The target is an MSP domain-containing protein from Mytilus.

Target sequence: MKIQIEPNSVIHMSGSYKEDCDGTITITNHEDYDVKFKVRTTLPHIVKVKPISEVLSGNSSRKIYIFYQGQRTDQHLKFMVLYLSLKDIEDNENVFEKYKDDVDQKRLSAVFVIKHNLDEEFLSPMARSHQITDADDKDFGGNIRKKVPWLKKK

Starting binder sequence: EEEEEEEFSKYKGKLFKFPIPYKNKNGKNMGVDIAFFVGDPFDSPEFYLEILKLLFNLIIEFIKEGLSKSVIDQLFNVYNTAVDAFKEFLKKQ

Backbone model:
């Protein structure tokens, strides 16, 4: 089965301000038929994967976004991409269990290199306690004036 | 139920963590957090080479930004730690 998974071995968990994620996996289906994939992780409680599972059409590609929602930990972070040909299989929520012997897999490791601004913590203890509205989101890169309501009268 | 999940939770390895504070070229207080886990059964030469490539590129970036010798020396220490981990991996092959 001609499935390409990038990166080949190591996910760079360096963060992307433009994509608002911590890392990515790209899966490309070079076959003419549908392939279903599913992502597993050793840390499902603090790592979010979007999409976690999806049917990938023939000759198409999908970027998978990874969000690390914990502190740096003493635990090791691994990923496994499971993928299954749907050529002669009707899709449902149980296909990975039903056809377990036909499932292929690729294992990926993670490396963290995260740059961050230290001054935000010294300037904004009150901002962390005053998270206020649904309109406050990540689109402006965590601008500190959104976290200090009496400083941002907008 | 999955034996690979249980195996992952039981194997030995080392998590290296390097929080490095620095001032950027504009005088802002910054940090770079570097973490990687080595010595597990899924390690490969490609894994170590990718870590070293990433760390080397970071060192070059920080040199081009004109950051202090102390910060650059800390990054070389991280790089050398990754080199030592790779040497340990190769001894086991």
């Amino acid at each position: 089965m001609k499935i390409q998974i990038e990166p080949n071995s190591v996910i760079h968990m360096s963060g992307s301000y433009k994509e608002d994620c911590d890392g990515t996996i790209t899966i490309t289906n070079h076959e003419d038929y549908d392939v279903k994939f599913k992502v597993r992780t050793t840390l499902p409680h603090i790592v979010k994967v979007k999409p976690i599972s999806e049917v990938l059409s023939g000759n198409s590609s999908r970027k998978i976004y990874i969000f690390y929602q914990g502190q740096r930990t003493d635990q090791h972070l691994k990923f496994m991409v499971l993928y299954l040909s749907l050529k002669d299989i009707e899709d449902n929520e149980n296909v990975f269990e039903k056809y377990k012997d036909d499932v292929d897999q690729k294992r990926l490791s993670a490396v963290f290199v995260i740059k961050h601004n230290l001054d935000e913590e010294f300037l904004s203890p009150m901002a962390r306690s005053h998270q206020i509205t649904d309109a406050d989101d990540k689109d402006f890169g965590g601008n500190i004036r959104k976290k200090v309501p009496w400083l941002k009268k907008k | 139920e999955e034996e690979e999940e249980e195996e992952f939770s039981k194997y030995k390895g080392k998590l290296f963590k390097f929080p490095i504070p620095y001032k950027n070229k504009n005088g802002k207080n910054m940090g770079v957090d570097i973490a990687f886990f080595v010595g597990d059964p899924f390690d490969s030469p490609e894994f170590y080479l990718e870590i070293l490539k990433l760390l080397f590129n970071l060192i070059i970036e920080f040199i081009k930004e004109g950051l202090s010798k102390s910060v650059i020396d800390q990054l070389f220490n991280v790089y050398n730690t990754a080199v030592d981990a790779f040497k340990e991996f190769l001894k086991k092959q």

All structures and effects on binding described here come from computation rather than experiment.

## Variant 1: K17Y

K17Y, in the binder's first strand, is predicted to be tolerated. The lysine only grazes target T73 and D74, whereas the tyrosine, in a shifted pose, lies against target M126, A127 and I132 and hydrogen bonds to the backbone of the first two. These new contacts bring no net benefit, and the starting design remains the current lead.

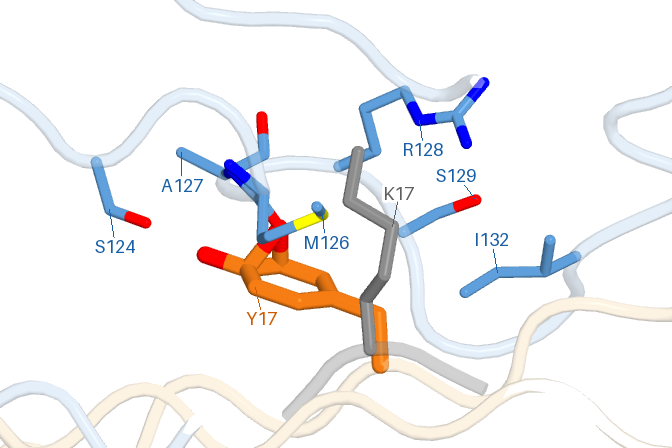
K17Y near target M126, A127 and I132, with the old binder overlaid on the new pose, the old side chain gray, the new one orange and target residues blue. Only one of the repeated predictions is pictured each time, with dashes for its possible hydrogen bonds; the text follows the consensus of the predictions, so the two can differ.

## Variant 2: L54Y

Placing tyrosine in the first helix, L54Y, is predicted to be damaging. Both side chains rest on target H12 and V113, but the pose moves and binder F36 loses contact with target V111. The larger ring probably fits this site less well, so leucine stays.

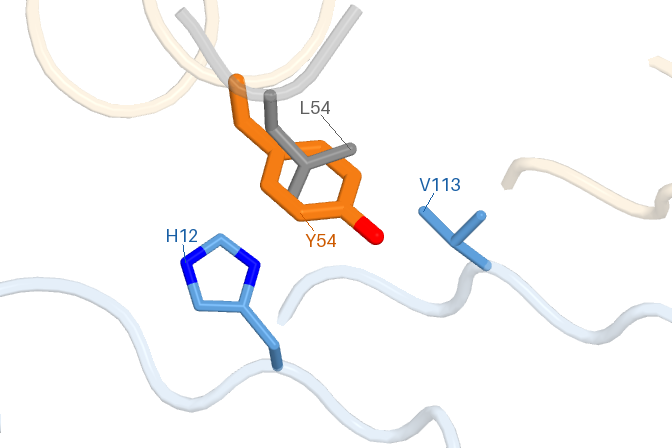
L54Y beside target H12 and V113.

## Variant 3: E46L

E46L, in the same helix, is also predicted to be damaging. The glutamate brushes target S9, while the leucine finds no consistent partner and the pose shifts. Exposing a hydrophobic group with nothing to bury it may be the cost, though the contacts say little. The substitution is dropped.

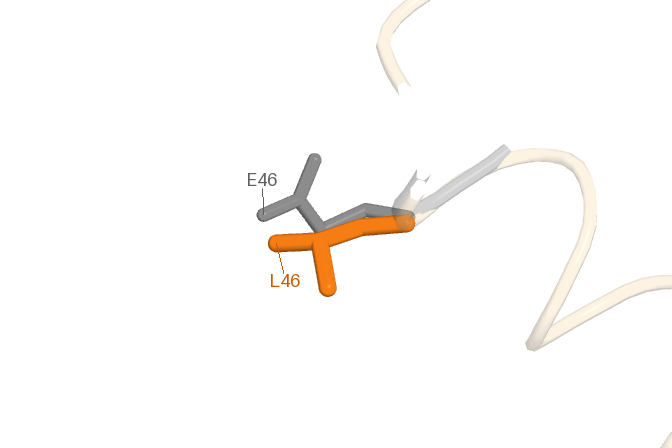
E46L, with the old binder overlaid on the new pose and no target residue near enough to draw.

## Variant 4: L15Q

The first-strand substitution L15Q is predicted to be tolerated. Leucine sits against target D74, and glutamine, after a change of pose, only skims D74 and Q75. The leucine contact seems to contribute little, but with no gain the current lead is unchanged.

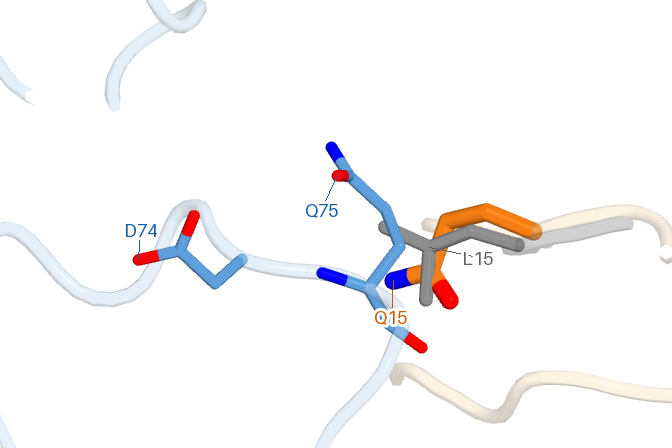
L15Q near target D74 and Q75, with the old binder overlaid on the new pose.

## Variant 5: L15Y

At the same position, L15Y is likewise predicted to be tolerated. The pose moves again, and the ring comes only lightly into contact with target R72, T73, D74 and F112. Aliphatic, polar and aromatic residues thus fare alike, suggesting a permissive position at the rim of the interface. Leucine is retained.

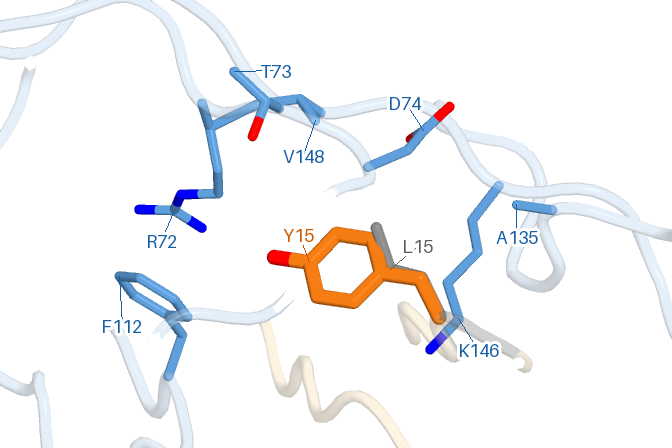
L15Y near target R72, T73, D74 and F112, with the old binder overlaid on the new pose.

## Variant 6: L54I

L54I is predicted to be advantageous. Isoleucine keeps the contact with target H12 but meets V111 in place of V113. As the pose adjusts, binder K17 forms a salt bridge with target D74, and binder E50 reaches target S9 and hydrogen bonds to the backbone of V10.

Isoleucine has the same volume as leucine but branches closer to the backbone, so the gain plausibly comes from shape, which may seat the helix better on the target's strands. This variant becomes the current lead.

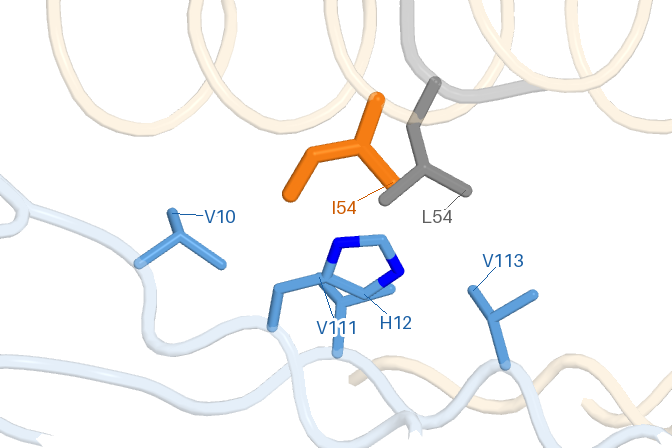
L54I among target V10, H12, V111 and V113.

## Variant 7: I54G

Removing that side chain with I54G is predicted to be severely damaging. Glycine loses target V111 and scarcely reaches H12, and the new bonds made by binder K17 and E50 disappear. It probably leaves a cavity and also destabilizes the helix. Taken together, the variants at position 54 point to a medium-sized hydrophobic residue, and isoleucine stays.

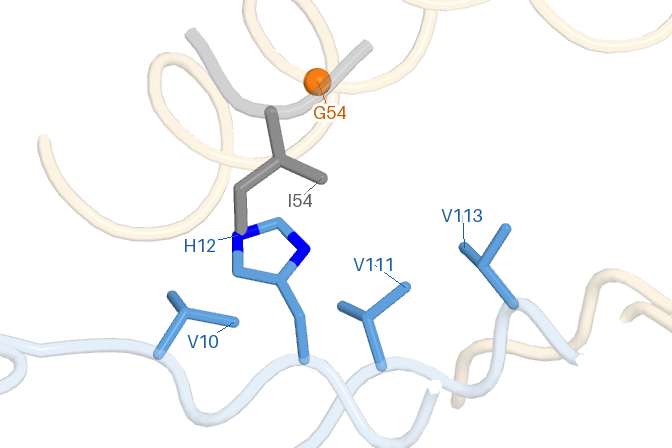
I54G among target V10, H12, V111 and V113.

## Variant 8: D33L

D33L, in the binder's second strand, is predicted to be damaging. In the current lead, the aspartate pairs through its backbone with target I114, hydrogen bonds to H116 and touches L151. Leucine preserves the backbone pairing but trades the other contacts for target F140. The pose shifts, and binder K17 and E50 lose their bonds to target D74 and V10. One hydrophobic contact apparently does not repay these losses, and leucine is rejected.

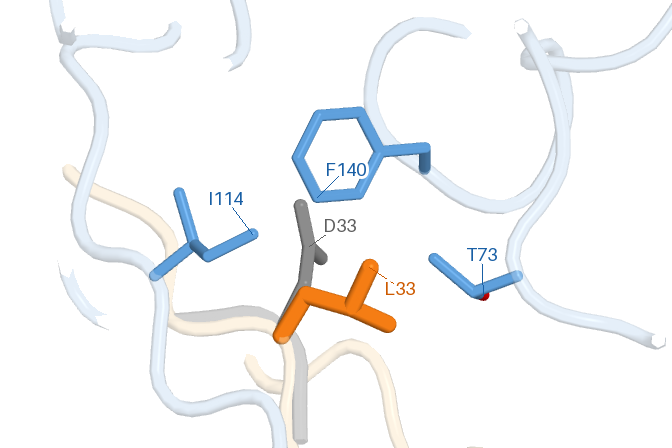
D33L near target T73, I114 and F140, with the old binder overlaid on the new pose.

## Variant 9: D33N/E50R

The pair D33N/E50R is predicted to be damaging. Binder N33 retains only the backbone pairing with target I114. Binder R50 still touches target V10, but lacks the glutamate's contacts with N8 and S9 and its hydrogen bonds to the backbone of S9 and V10. The salt bridge from binder K17 to target D74 also goes. Either substitution could be responsible, and neither is kept.

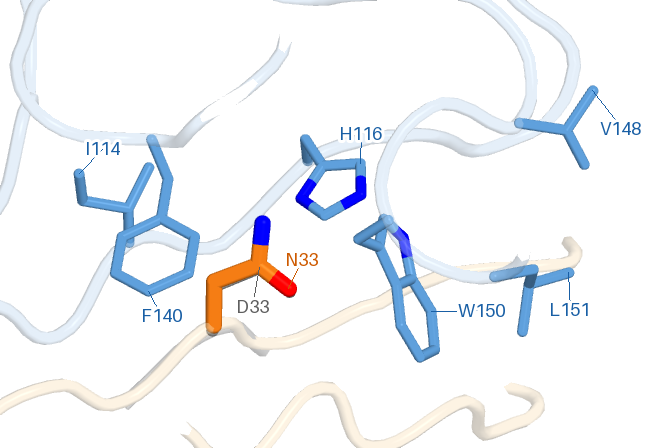
D33N with target I114, H116, F140 and L151.

## Variant 10: A35P

For A35P, the prediction is severely damaging. The alanine, in the second strand, lies against target F112 and hydrogen bonds with it backbone to backbone, whereas the proline variant yields no reliable binding pose. Proline has no amide hydrogen to donate and restricts backbone geometry, so it probably breaks the pairing between binder and target strands. Alanine remains.

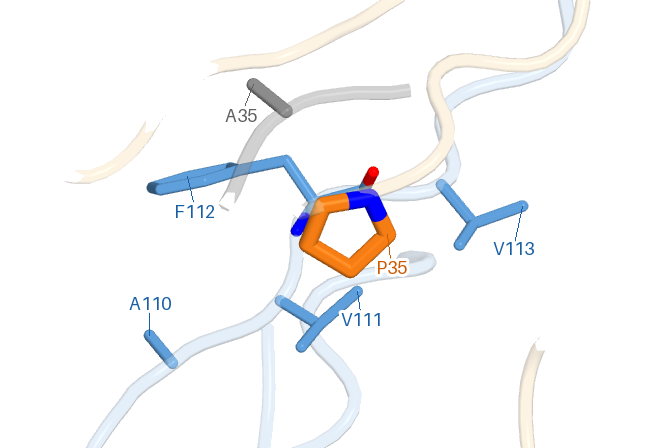
A35P near target A110, V111, F112 and V113, with the variant overlaid on the earlier design's pose.

## Variant 11: F16H/D33Y

Together, F16H/D33Y are predicted to be advantageous. Binder position 16, in the first strand, has no persistent target contact with either residue. Binder Y33 keeps the backbone pairing with target I114 and exchanges H116 and L151 for R72, F112 and H130. Elsewhere, binder E3 gains target P44 and a salt bridge with K48, while binder F8 loses target T41 and M80 and binder E50 loses S9.

A broad aromatic ring suits arginine and aromatic neighbours, and may reach a patch that leucine and asparagine do not. Tyrosine is therefore the likelier contributor, but neither substitution is tested alone. Both pass into the current lead.

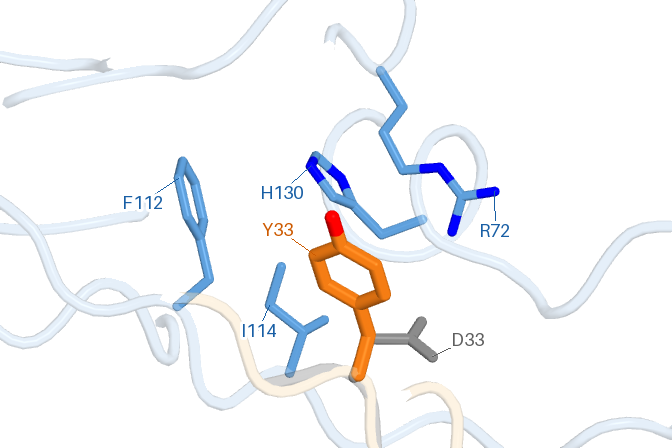
D33Y among target R72, F112, I114 and H130, with the old binder overlaid on the new pose.

## Variant 12: Y11P/N29K

Y11P/N29K is predicted to be damaging. In the binder's N-terminal loop, proline keeps target K78 but touches H76 instead of T42. In the second strand, lysine maintains backbone pairing with target L118 but loses W150, and merely rests against D119, to which asparagine hydrogen bonds. Opposite charges evidently do not guarantee a salt bridge.

The pose shifts, and binder E3 loses target P44 and K48, although binder E5 gains a salt bridge with target R40. The two effects cannot be separated, and both substitutions are discarded.

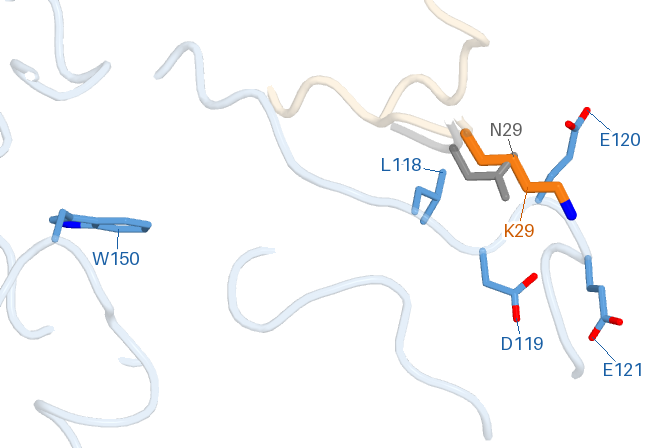
N29K beside target L118, D119 and W150.

## Variant 13: G31A

Adding a methyl group to the second strand with G31A is predicted to be severely damaging. Alanine preserves backbone pairing with target H116 and touches L118, but a further hydrogen bond from the binder backbone to H116 is lost. The pose moves, and binder E3 separates from target P44 and K48. The methyl may be hard to accommodate in this setting, and glycine is kept.

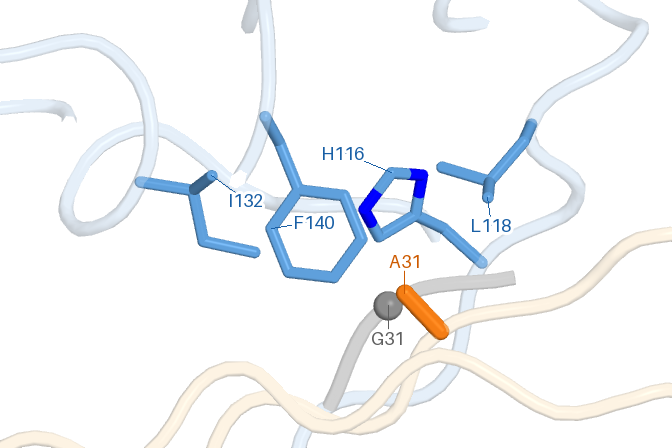
G31A near target H116, L118, I132 and F140.

## Variant 14: E4D/G31A

The combination E4D/G31A is predicted to be tolerated. Binder A31 again pairs with target H116 and now touches both L118 and I132. In the N-terminal loop, the shorter D4 only grazes target R40, giving up the glutamate's salt bridges with K38 and R40 and its backbone pairing with T41. Binder E3 loses target P44 and K48, while binder F8 gains M80 and a hydrogen bond from its backbone to target K78.

E4D appears to offset G31A, perhaps by letting the loop resettle, though the contacts do not clearly explain how. The penalty for alanine thus depends on context. The current lead stands.

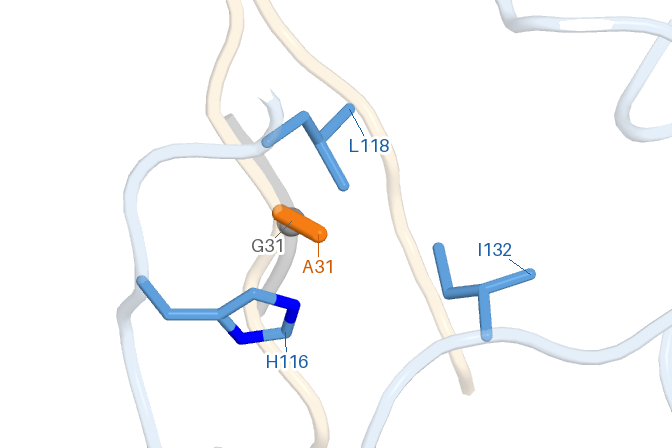
G31A beside target H116, L118 and I132.

## Variant 15: F8Y/F37N

Changing two phenylalanines, F8Y/F37N, is predicted to be damaging. Binder Y8 keeps target T42 but loses L43 and Q75, and binder N37, in the second strand, still meets target H76. Binder P19 also loses target D136, and binder P21 loses I132 and V148. Both replacements are more polar and may pack less well, but their shares are unknown. Neither is carried forward.

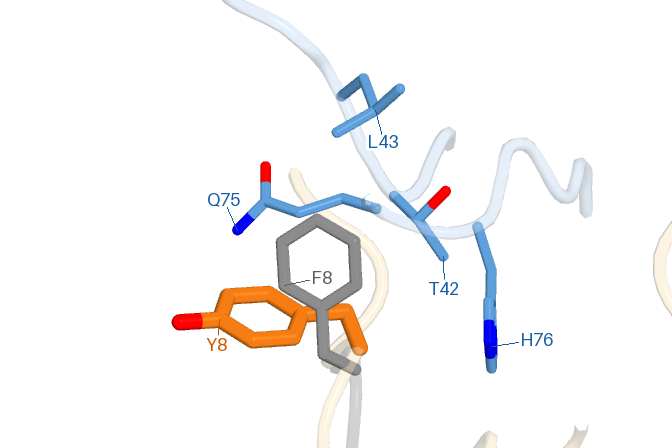
F8Y near target T42, L43, Q75 and H76.

## Variant 16: Q74R

Q74R, in the binder's second helix, is predicted to be damaging. Neither residue holds a lasting contact with the target. Binder P19 and P21 lose target I132, and P19 moves from target D136 to D139. Any effect is presumably indirect, as the local contacts offer no explanation, and glutamine stays.

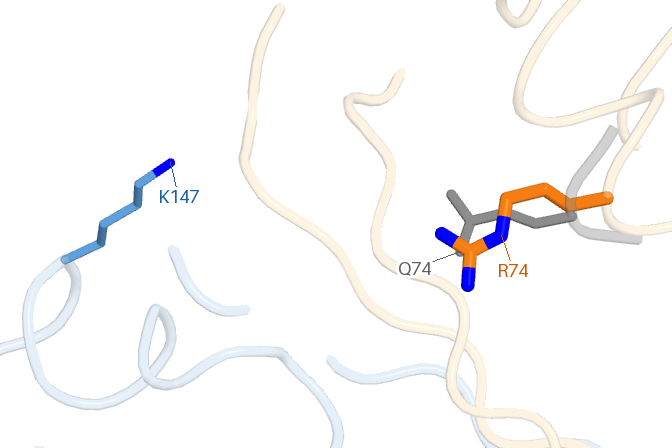
Q74R with target K147.

## Variant 17: E50Q

Neutralizing a first-helix charge with E50Q is predicted to be damaging. In the current lead, the glutamate only rests on target V10, while glutamine adds hydrogen bonds to N8, S9 and the backbone of S9 and V10. Farther away, however, binder P19 loses target D136 and binder P21 loses I132 and V148. Those losses may outweigh the added bonds, and the substitution is not adopted.

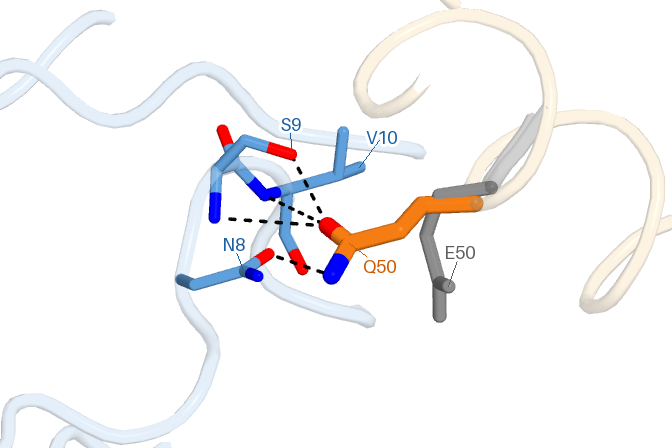
E50Q beside target N8, S9 and V10.

## What the target asks of a binder

The best design overall is variant 11, which carries F16H/D33Y/L54I and is predicted to bind far better than the starting design, with a confidently modelled interface.

Final binder sequence: EEEEEEEFSKYKGKLHKFPIPYKNKNGKNMGVYIAFFVGDPFDSPEFYLEILKILFNLIIEFIKEGLSKSVIDQLFNVYNTAVDAFKEFLKKQ

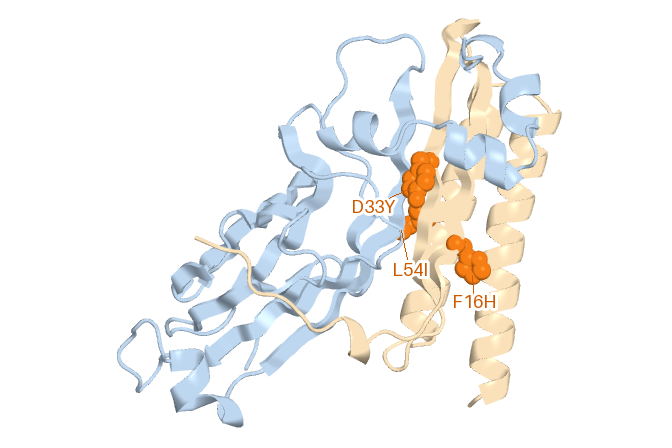
The final complex, with the target pale blue, the binder pale orange and side chains that differ from the start shown as orange spheres.

The predictions favor a binder strand that pairs with the target's backbone, joining binder N29, G31, Y33 and A35 to target L118, H116, I114 and F112. Glycine is the safer choice at binder position 31. Tyrosine at 33, introduced alongside H16, reaches target R72, F112 and H130, whereas leucine there fares worse than aspartate.

Next to this strand, the models favor a hydrophobic helix face, with binder F47, I51, I54 and L58 covering target V10, V111, H12 and V113. Isoleucine is the best of the residues tried at 54. Salt bridges surround this core, including binder K17 to target D74, D40 to K78, E61 to K115 and E3 to K48, although their individual worth is not established. Binder P19 and P21 rest on the target's C-terminal region around I132, a contact that recedes in several less favorable variants.

The predictions argue against proline at binder position 35, glycine or tyrosine at 54, leucine at 46, glutamine at 50 and arginine at 74. Position 15 is permissive, and extra contacts at the rim do not by themselves improve predicted binding.